A minibinder against Pectinidae L-dopachrome isomerase

A tyrosine on one of the target's strands was the landmark of this site, with valines, leucines and phenylalanines nearby and polar residues among them. The target was L-dopachrome isomerase from Pectinidae, possibly a single domain of it, and the binder was a helical miniprotein of 86 residues. Every structure and every change in binding came from computation, not from measurement.

The target sequence: MTITKLAIVVRTNVPKSAIQKDFLGQLSSYLAKKYKTETQHVVLEIHGDIMMIRGGQTTPMLNMNIYHNCDMITQATKHDDAGTIAKFVNESVSIPVDRVLVLFFDTRKCT

The starting binder: SRFERKLALFEQFLQEAKDQIAALGNEEAFEAFSSQAQQLFEVFAEAGEENVEDPAAKFFNVPSYSEEQLKDFVQDFAEQVLDQFQ

That tyrosine was the target's Y67, and the binder's L40, V43, A56, F59 and F60 gathered around it. The binder's helix 2 also reached target N63 and N65, while helix 4 lay along the strand bearing target L101, L103 and F105. Each mutant was built on the current lead, at first the starting binder, and compared with it. All substitutions were in the binder.

1. A56P with Y65W was predicted to boost binding greatly. In helix 3, proline kept alanine's contact with target Y67 and added target V9. In the following loop, tryptophan rested against target T107, giving up tyrosine's hydrogen bond to the backbone of target D106. The binder's D54 also no longer sat near the like charge of target E45. More nonpolar contact and less repulsion may both have contributed, and this mutant became the current lead.

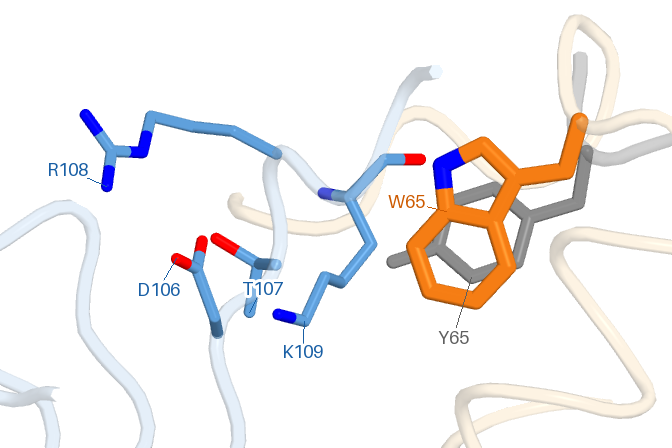
Y65W beside target D106, T107, R108 and K109, with the old side chain gray, the new one orange and target residues blue. Each close-up shows one of several predicted models, with close polar atoms joined by dashes; the description keeps to bonds found in a majority of the models.

2. Q36E with W65Y was expected to hurt. Glutamate kept glutamine's hydrogen bonds to target N63 and N65, but brought a charge beside target L103, possibly at a cost in lost hydration. The restored tyrosine bonded to the backbone of target T107 and touched target C110, while the binder's F59 lost its backbone bond to that threonine.

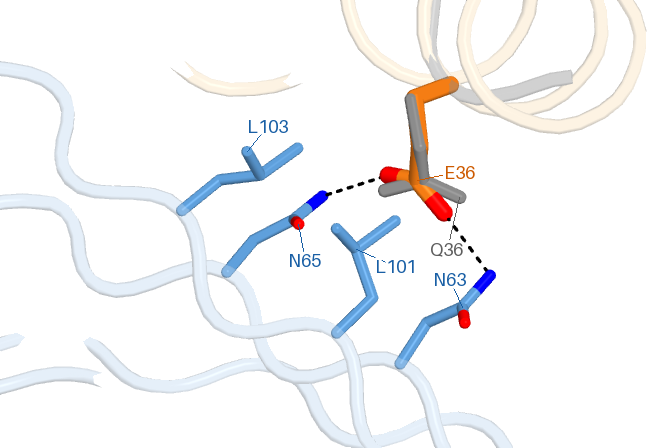
Q36E with target N63, N65, L101 and L103.

3. For E31W with Q84I, predicted binding was much weaker. In helix 2, glutamate had hydrogen-bonded to the backbone of target G55, whereas tryptophan found no lasting partner. Isoleucine in helix 4 simply kept glutamine's contact with target L101. The binder's D83 also lost its packing against target H79, so the added nonpolar bulk apparently bought nothing.

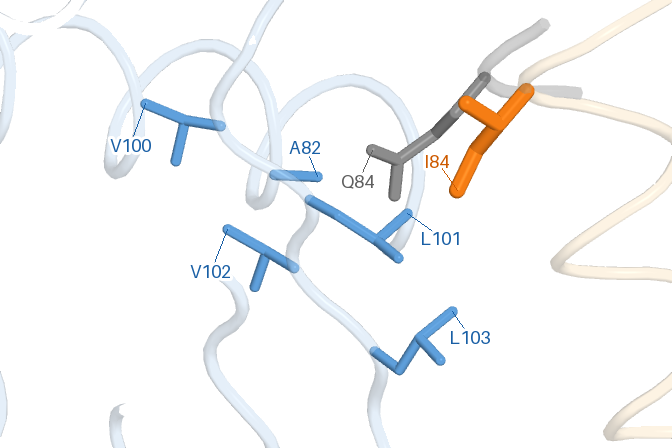
Q84I with target A82, V100, L101, V102 and L103.

4. A32L with D76Y was computed to be unfavorable. Leucine reached target L101, which alanine had only grazed. Tyrosine met target F105, D106 and K109, but gave up aspartate's salt bridge to target K78. The binder shifted, and helix 2 lost its hold on target G55 and its hydrogen bond to target N63. The new contacts seemed not to repay these losses.

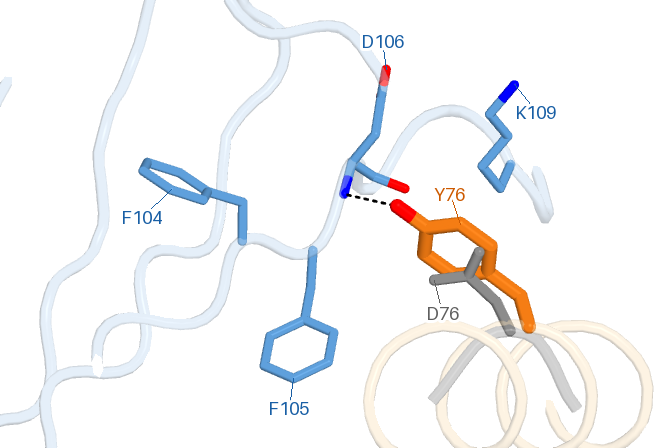
D76Y with target F104, F105, D106 and K109, the old binder overlaid on the new pose.

5. P56Y with F59W was predicted to diminish binding sharply. Tyrosine touched target A7 and V43 instead of proline's partners, target V9 and Y67. Tryptophan gained target Y67 and H68, but lost target A7 and the backbone bond to target T107. The binder's V43 also left the target tyrosine, suggesting that the two enlarged side chains crowded this corner.

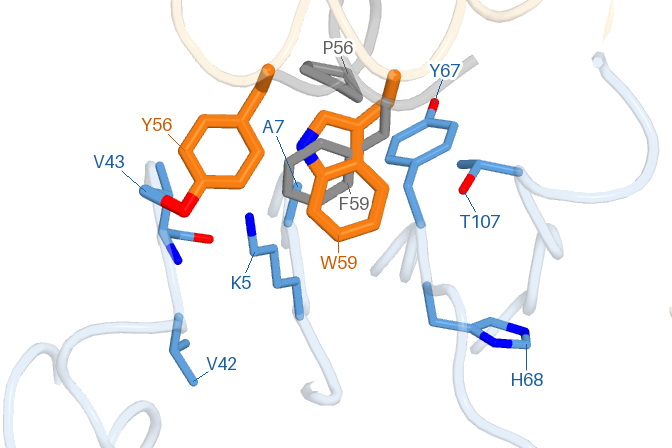
F59W and P56Y with target K5, A7, V43, Y67, H68 and T107.

6. P56V with F73H was expected to hurt badly. Valine kept proline's partners and added target A7, while histidine stayed against target F105 and bonded to the backbone of target D106. Elsewhere, however, the binder's V43 and F59 lost their respective links to target Y67 and the T107 backbone, and its D54 again approached target E45. Perhaps proline's rigidity had helped to position helix 3.

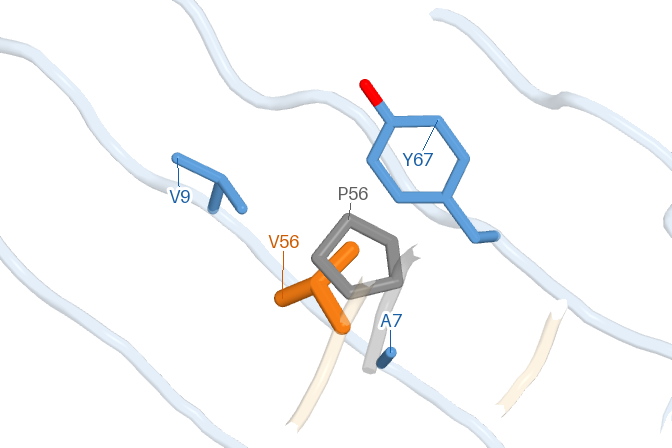
P56V with target A7, V9 and Y67.

7. With E28Q and Q80H, predicted binding was far weaker. No reliable arrangement of the complex emerged, so the new contacts were unknown. In the current lead, E28 lay against target G55, and Q80 fitted among target K78, L103 and F104, bonding to the F104 backbone. Histidine may have lacked the reach for that bond.

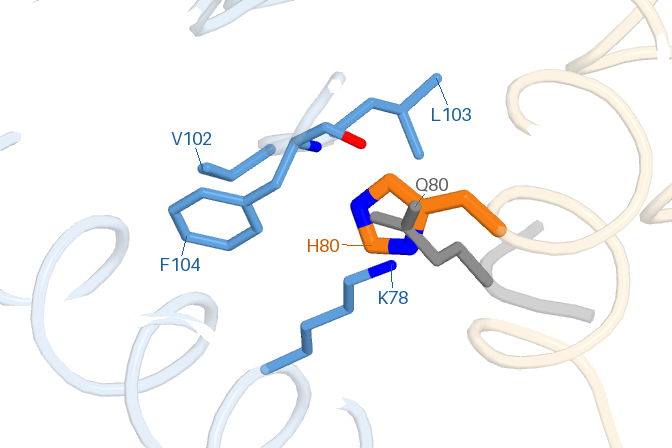
Q80H with target K78, V102, L103 and F104.

8. Q36G with D76Q was computed to be strongly unfavorable. Glycine, having no side chain, surrendered the bonds to target N63 and N65 and the contact with target L103; it also tends to loosen helices. Glutamine at 76 merely brushed target Q75, and the salt bridge to target K78 was gone. Two polar anchors had disappeared together.

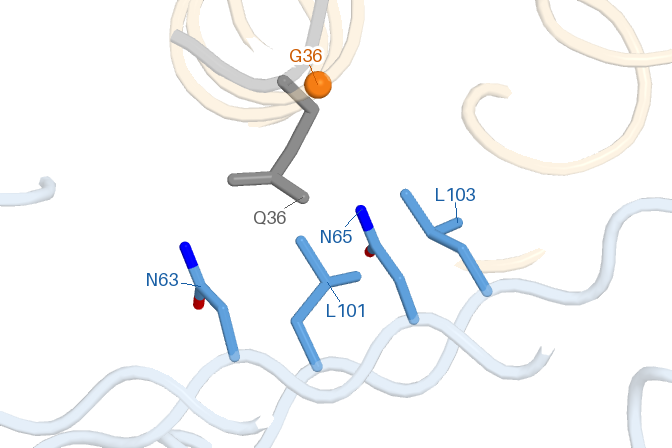
Q36G with target N63, N65, L101 and L103.

9. E31H, Q39Y and D76Q together were predicted to diminish binding greatly. Histidine lost the bond to target G55, although the binder's E28 took it up. Tyrosine left target R11 and only skimmed target V9, N65 and Y67. This time glutamine at 76 hydrogen-bonded to target K78, but a neutral amide was probably a poor replacement for a charge beside lysine.

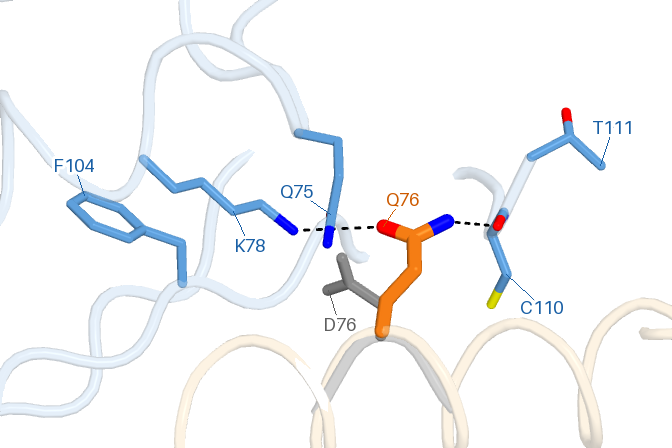
D76Q with target Q75, K78 and F104.

10. L40Q with D76P was expected to hurt considerably. Glutamine kept leucine's contact with target F105 and added a hydrogen bond to target Y67, yet placed a polar group between aromatic rings. Proline lost the salt bridge to target K78 and may have distorted helix 4. The binder's Q36 also parted from target N63.

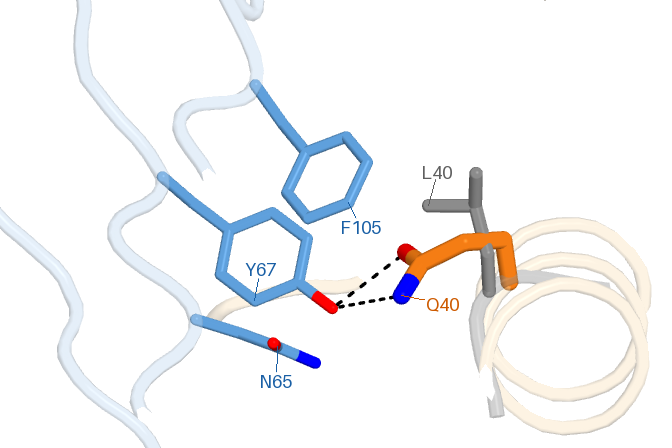
L40Q with target N65, Y67 and F105.

11. Predicted binding was much weaker for Q36M, L40A and P55F. Methionine lay against target N63, L101 and L103, but could not reproduce glutamine's hydrogen bonds. Alanine fell short of target F105. Phenylalanine spread from proline's partner, target V43, to target A7, V9, E45 and their neighbors, but this broader coverage apparently could not offset the losses at the center.

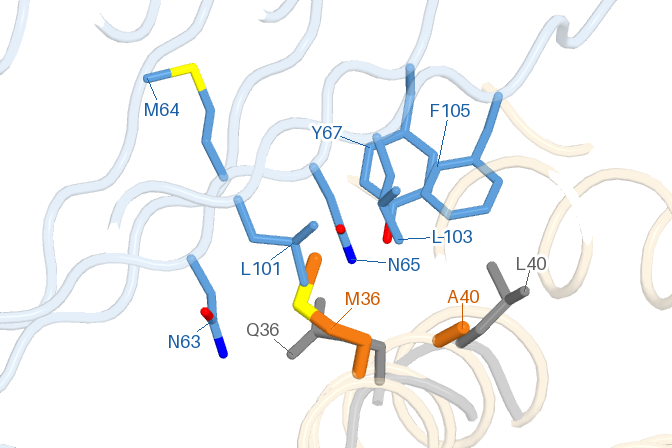
Q36M and L40A with target N63, N65, Y67, L101, L103 and F105.

12. Q84L with F85Q was computed to be unfavorable. Leucine retained target L101 and added target A82. Glutamine at the binder's last position hardly reached target R54, against which phenylalanine had rested. An aromatic ring pairs well with arginine's flat, charged tip, so that loss may have outweighed the gain.

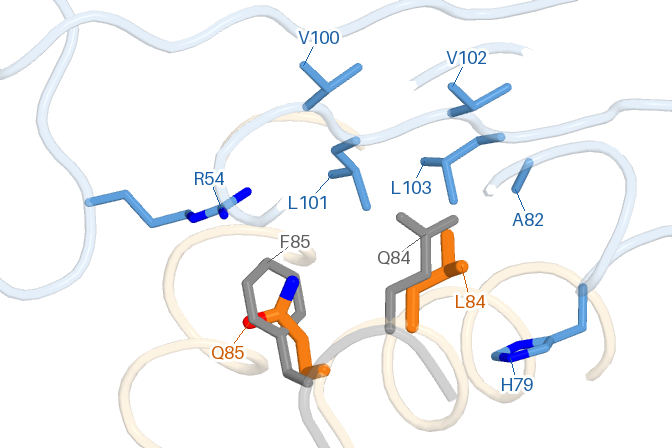
Q84L and F85Q with target R54, A82, L101 and L103.

13. L40F, F59Q and F60L were predicted to diminish binding severely. Phenylalanine at 40 only maintained the contact with target F105. Glutamine at 59 kept target A7 but lost target K5, L6 and T107, while leucine at 60 kept target Y67 and also lost T107. The nonpolar cover over this end of the site had thinned, a plausible cause.

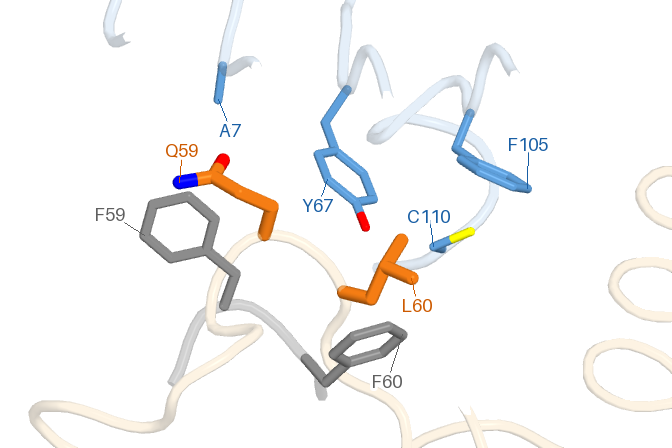
F59Q and F60L with target A7, Y67, F105 and C110, the old binder overlaid on the new pose.

14. E31Y, P56W and Q80W were expected to hurt greatly. The complex could not be modelled with confidence. Large rings had replaced the residues bonding to the backbones of target G55 and F104, as well as the compact proline beside target V9 and Y67. Crowding was possible, but no contacts could confirm it.

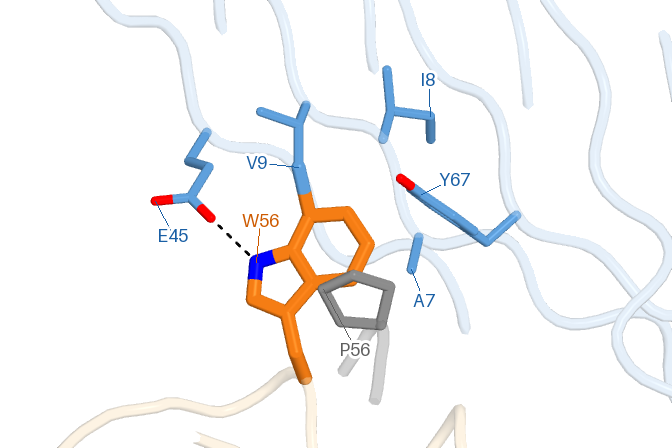
P56W with target A7, I8, V9, E45 and Y67.

15. For F59M with Q69D, predicted binding was stronger. Methionine gave up target L6 but gained target Y67 and H68, keeping target K5, A7 and the backbone bond to T107. Its flexible chain may have fitted where tryptophan had not. In helix 4, aspartate kept glutamine's contact with target C110 and added a bond to its backbone. Although the binder's D54 returned near target E45, both substitutions entered the current lead.

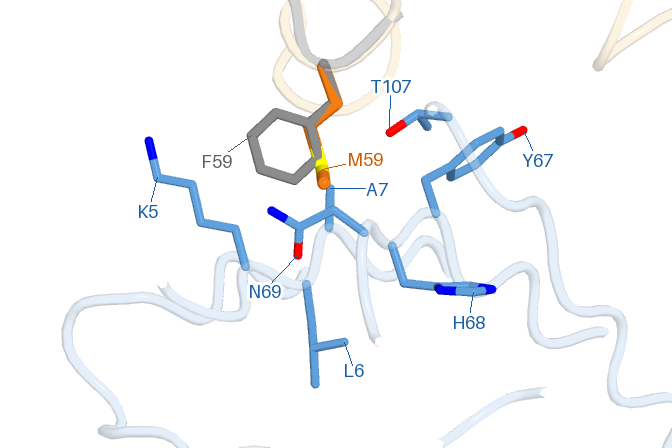
F59M with target K5, L6, A7, Y67, H68 and T107.

16. F60V with D76P was computed to be highly unfavorable. Valine still touched target T107 but not Y67, so, like leucine earlier, it covered only part of what phenylalanine had spanned. Proline again removed the salt bridge to target K78, along with a hydrogen bond to target Q75. Relief of the like-charge pairing with target E45 did not rescue this mutant.

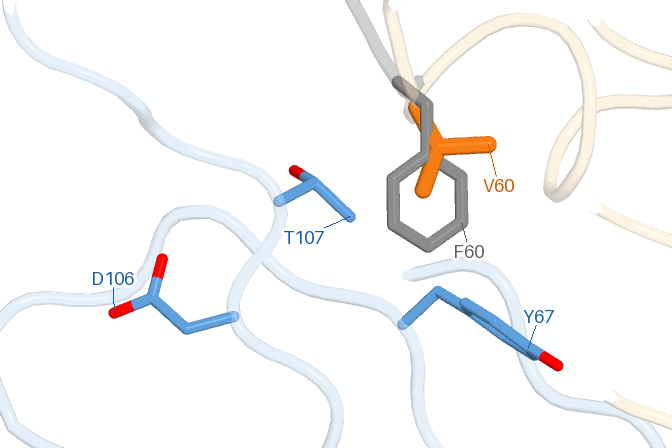
F60V with target Y67, D106 and T107.

17. P56E, D69S and Q80E left predicted binding far weaker. No trustworthy pose was found. Serine replaced the aspartate bonded to target C110, and charges now occupied positions that had faced target A7 and Y67, and target L103 and F104. Burying those charges would probably have been costly.

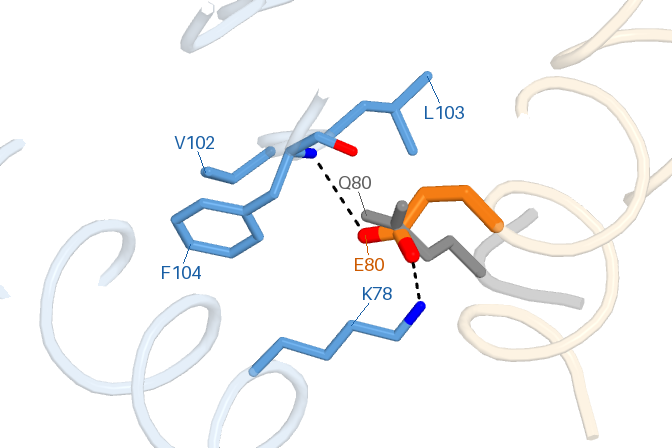
Q80E with target K78, V102, L103 and F104.

18. A32R, F77L and Q84R were expected to hurt. Arginine at 32 reached target L101, but, as with leucine there, the binder's links to target G55 and its bond to N63 vanished. Leucine at 77 kept target F105 and lost L103. Arginine at 84 bonded to the backbones of target D98 and V100, but approached the positive target R54, which may have offset the gain.

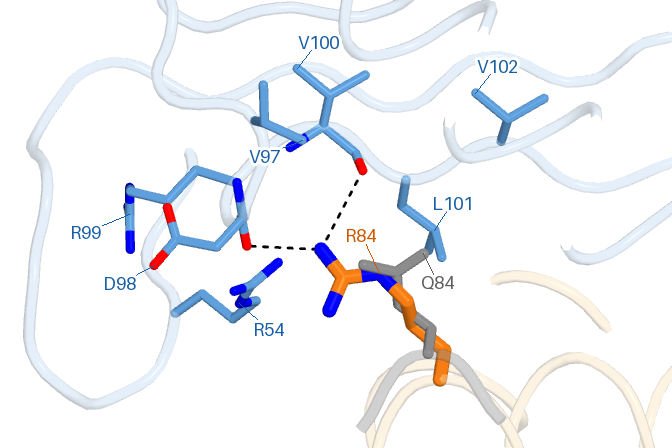
Q84R with target R54, D98, V100 and L101.

19. S35V, F73L and E79H were predicted to boost binding. Valine, like serine, had no lasting contact with the target. Leucine only grazed target F105 and D106, where phenylalanine had rested on F105, and histidine brushed target Q75 as glutamate had. These contacts did not explain the improvement, but all three substitutions were carried forward.

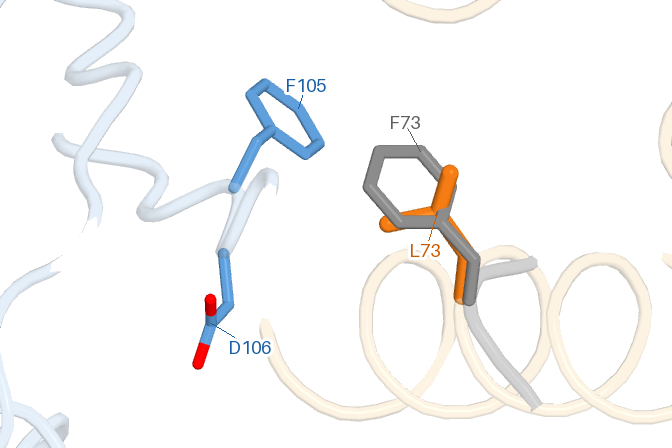
F73L with target F105 and D106.

That last mutant was the best overall, carrying S35V, A56P, F59M, Y65W, Q69D, F73L and E79H. Its interface was modelled confidently, and its predicted binding was far stronger than the starting binder's.

The final binder: SRFERKLALFEQFLQEAKDQIAALGNEEAFEAFSVQAQQLFEVFAEAGEENVEDPPAKMFNVPSWSEEDLKDLVQDFAHQVLDQFQ

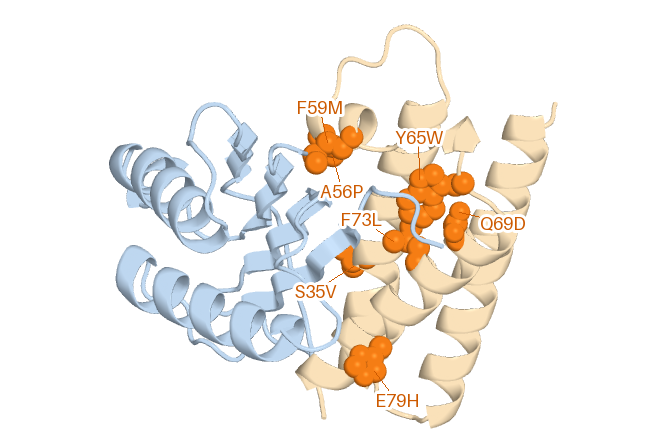
The final complex, with the target pale blue, the binder pale orange and side chains that differ from the start as orange spheres.

Because substitutions always came in groups, the lessons for single positions remained inferences. Around target A7, Y67 and T107, the predictions favored fitted nonpolar side chains on the binder: compact P56, flexible M59 and aromatic F60 and W65, with V43 also against the tyrosine. Over target L103 and F105, they favored keeping the binder's L40 and F77, and beside target R54, its aromatic F85.

They also favored preserving the binder's polar anchors: E31 at the backbone of target G55, neutral Q36 at target N63 and N65, negative D76 at target K78, and Q80 at the backbone of target F104. They argued against large rings or charge at binder position 56, bulk at 32, proline at 76, and trading those anchors for extra nonpolar surface.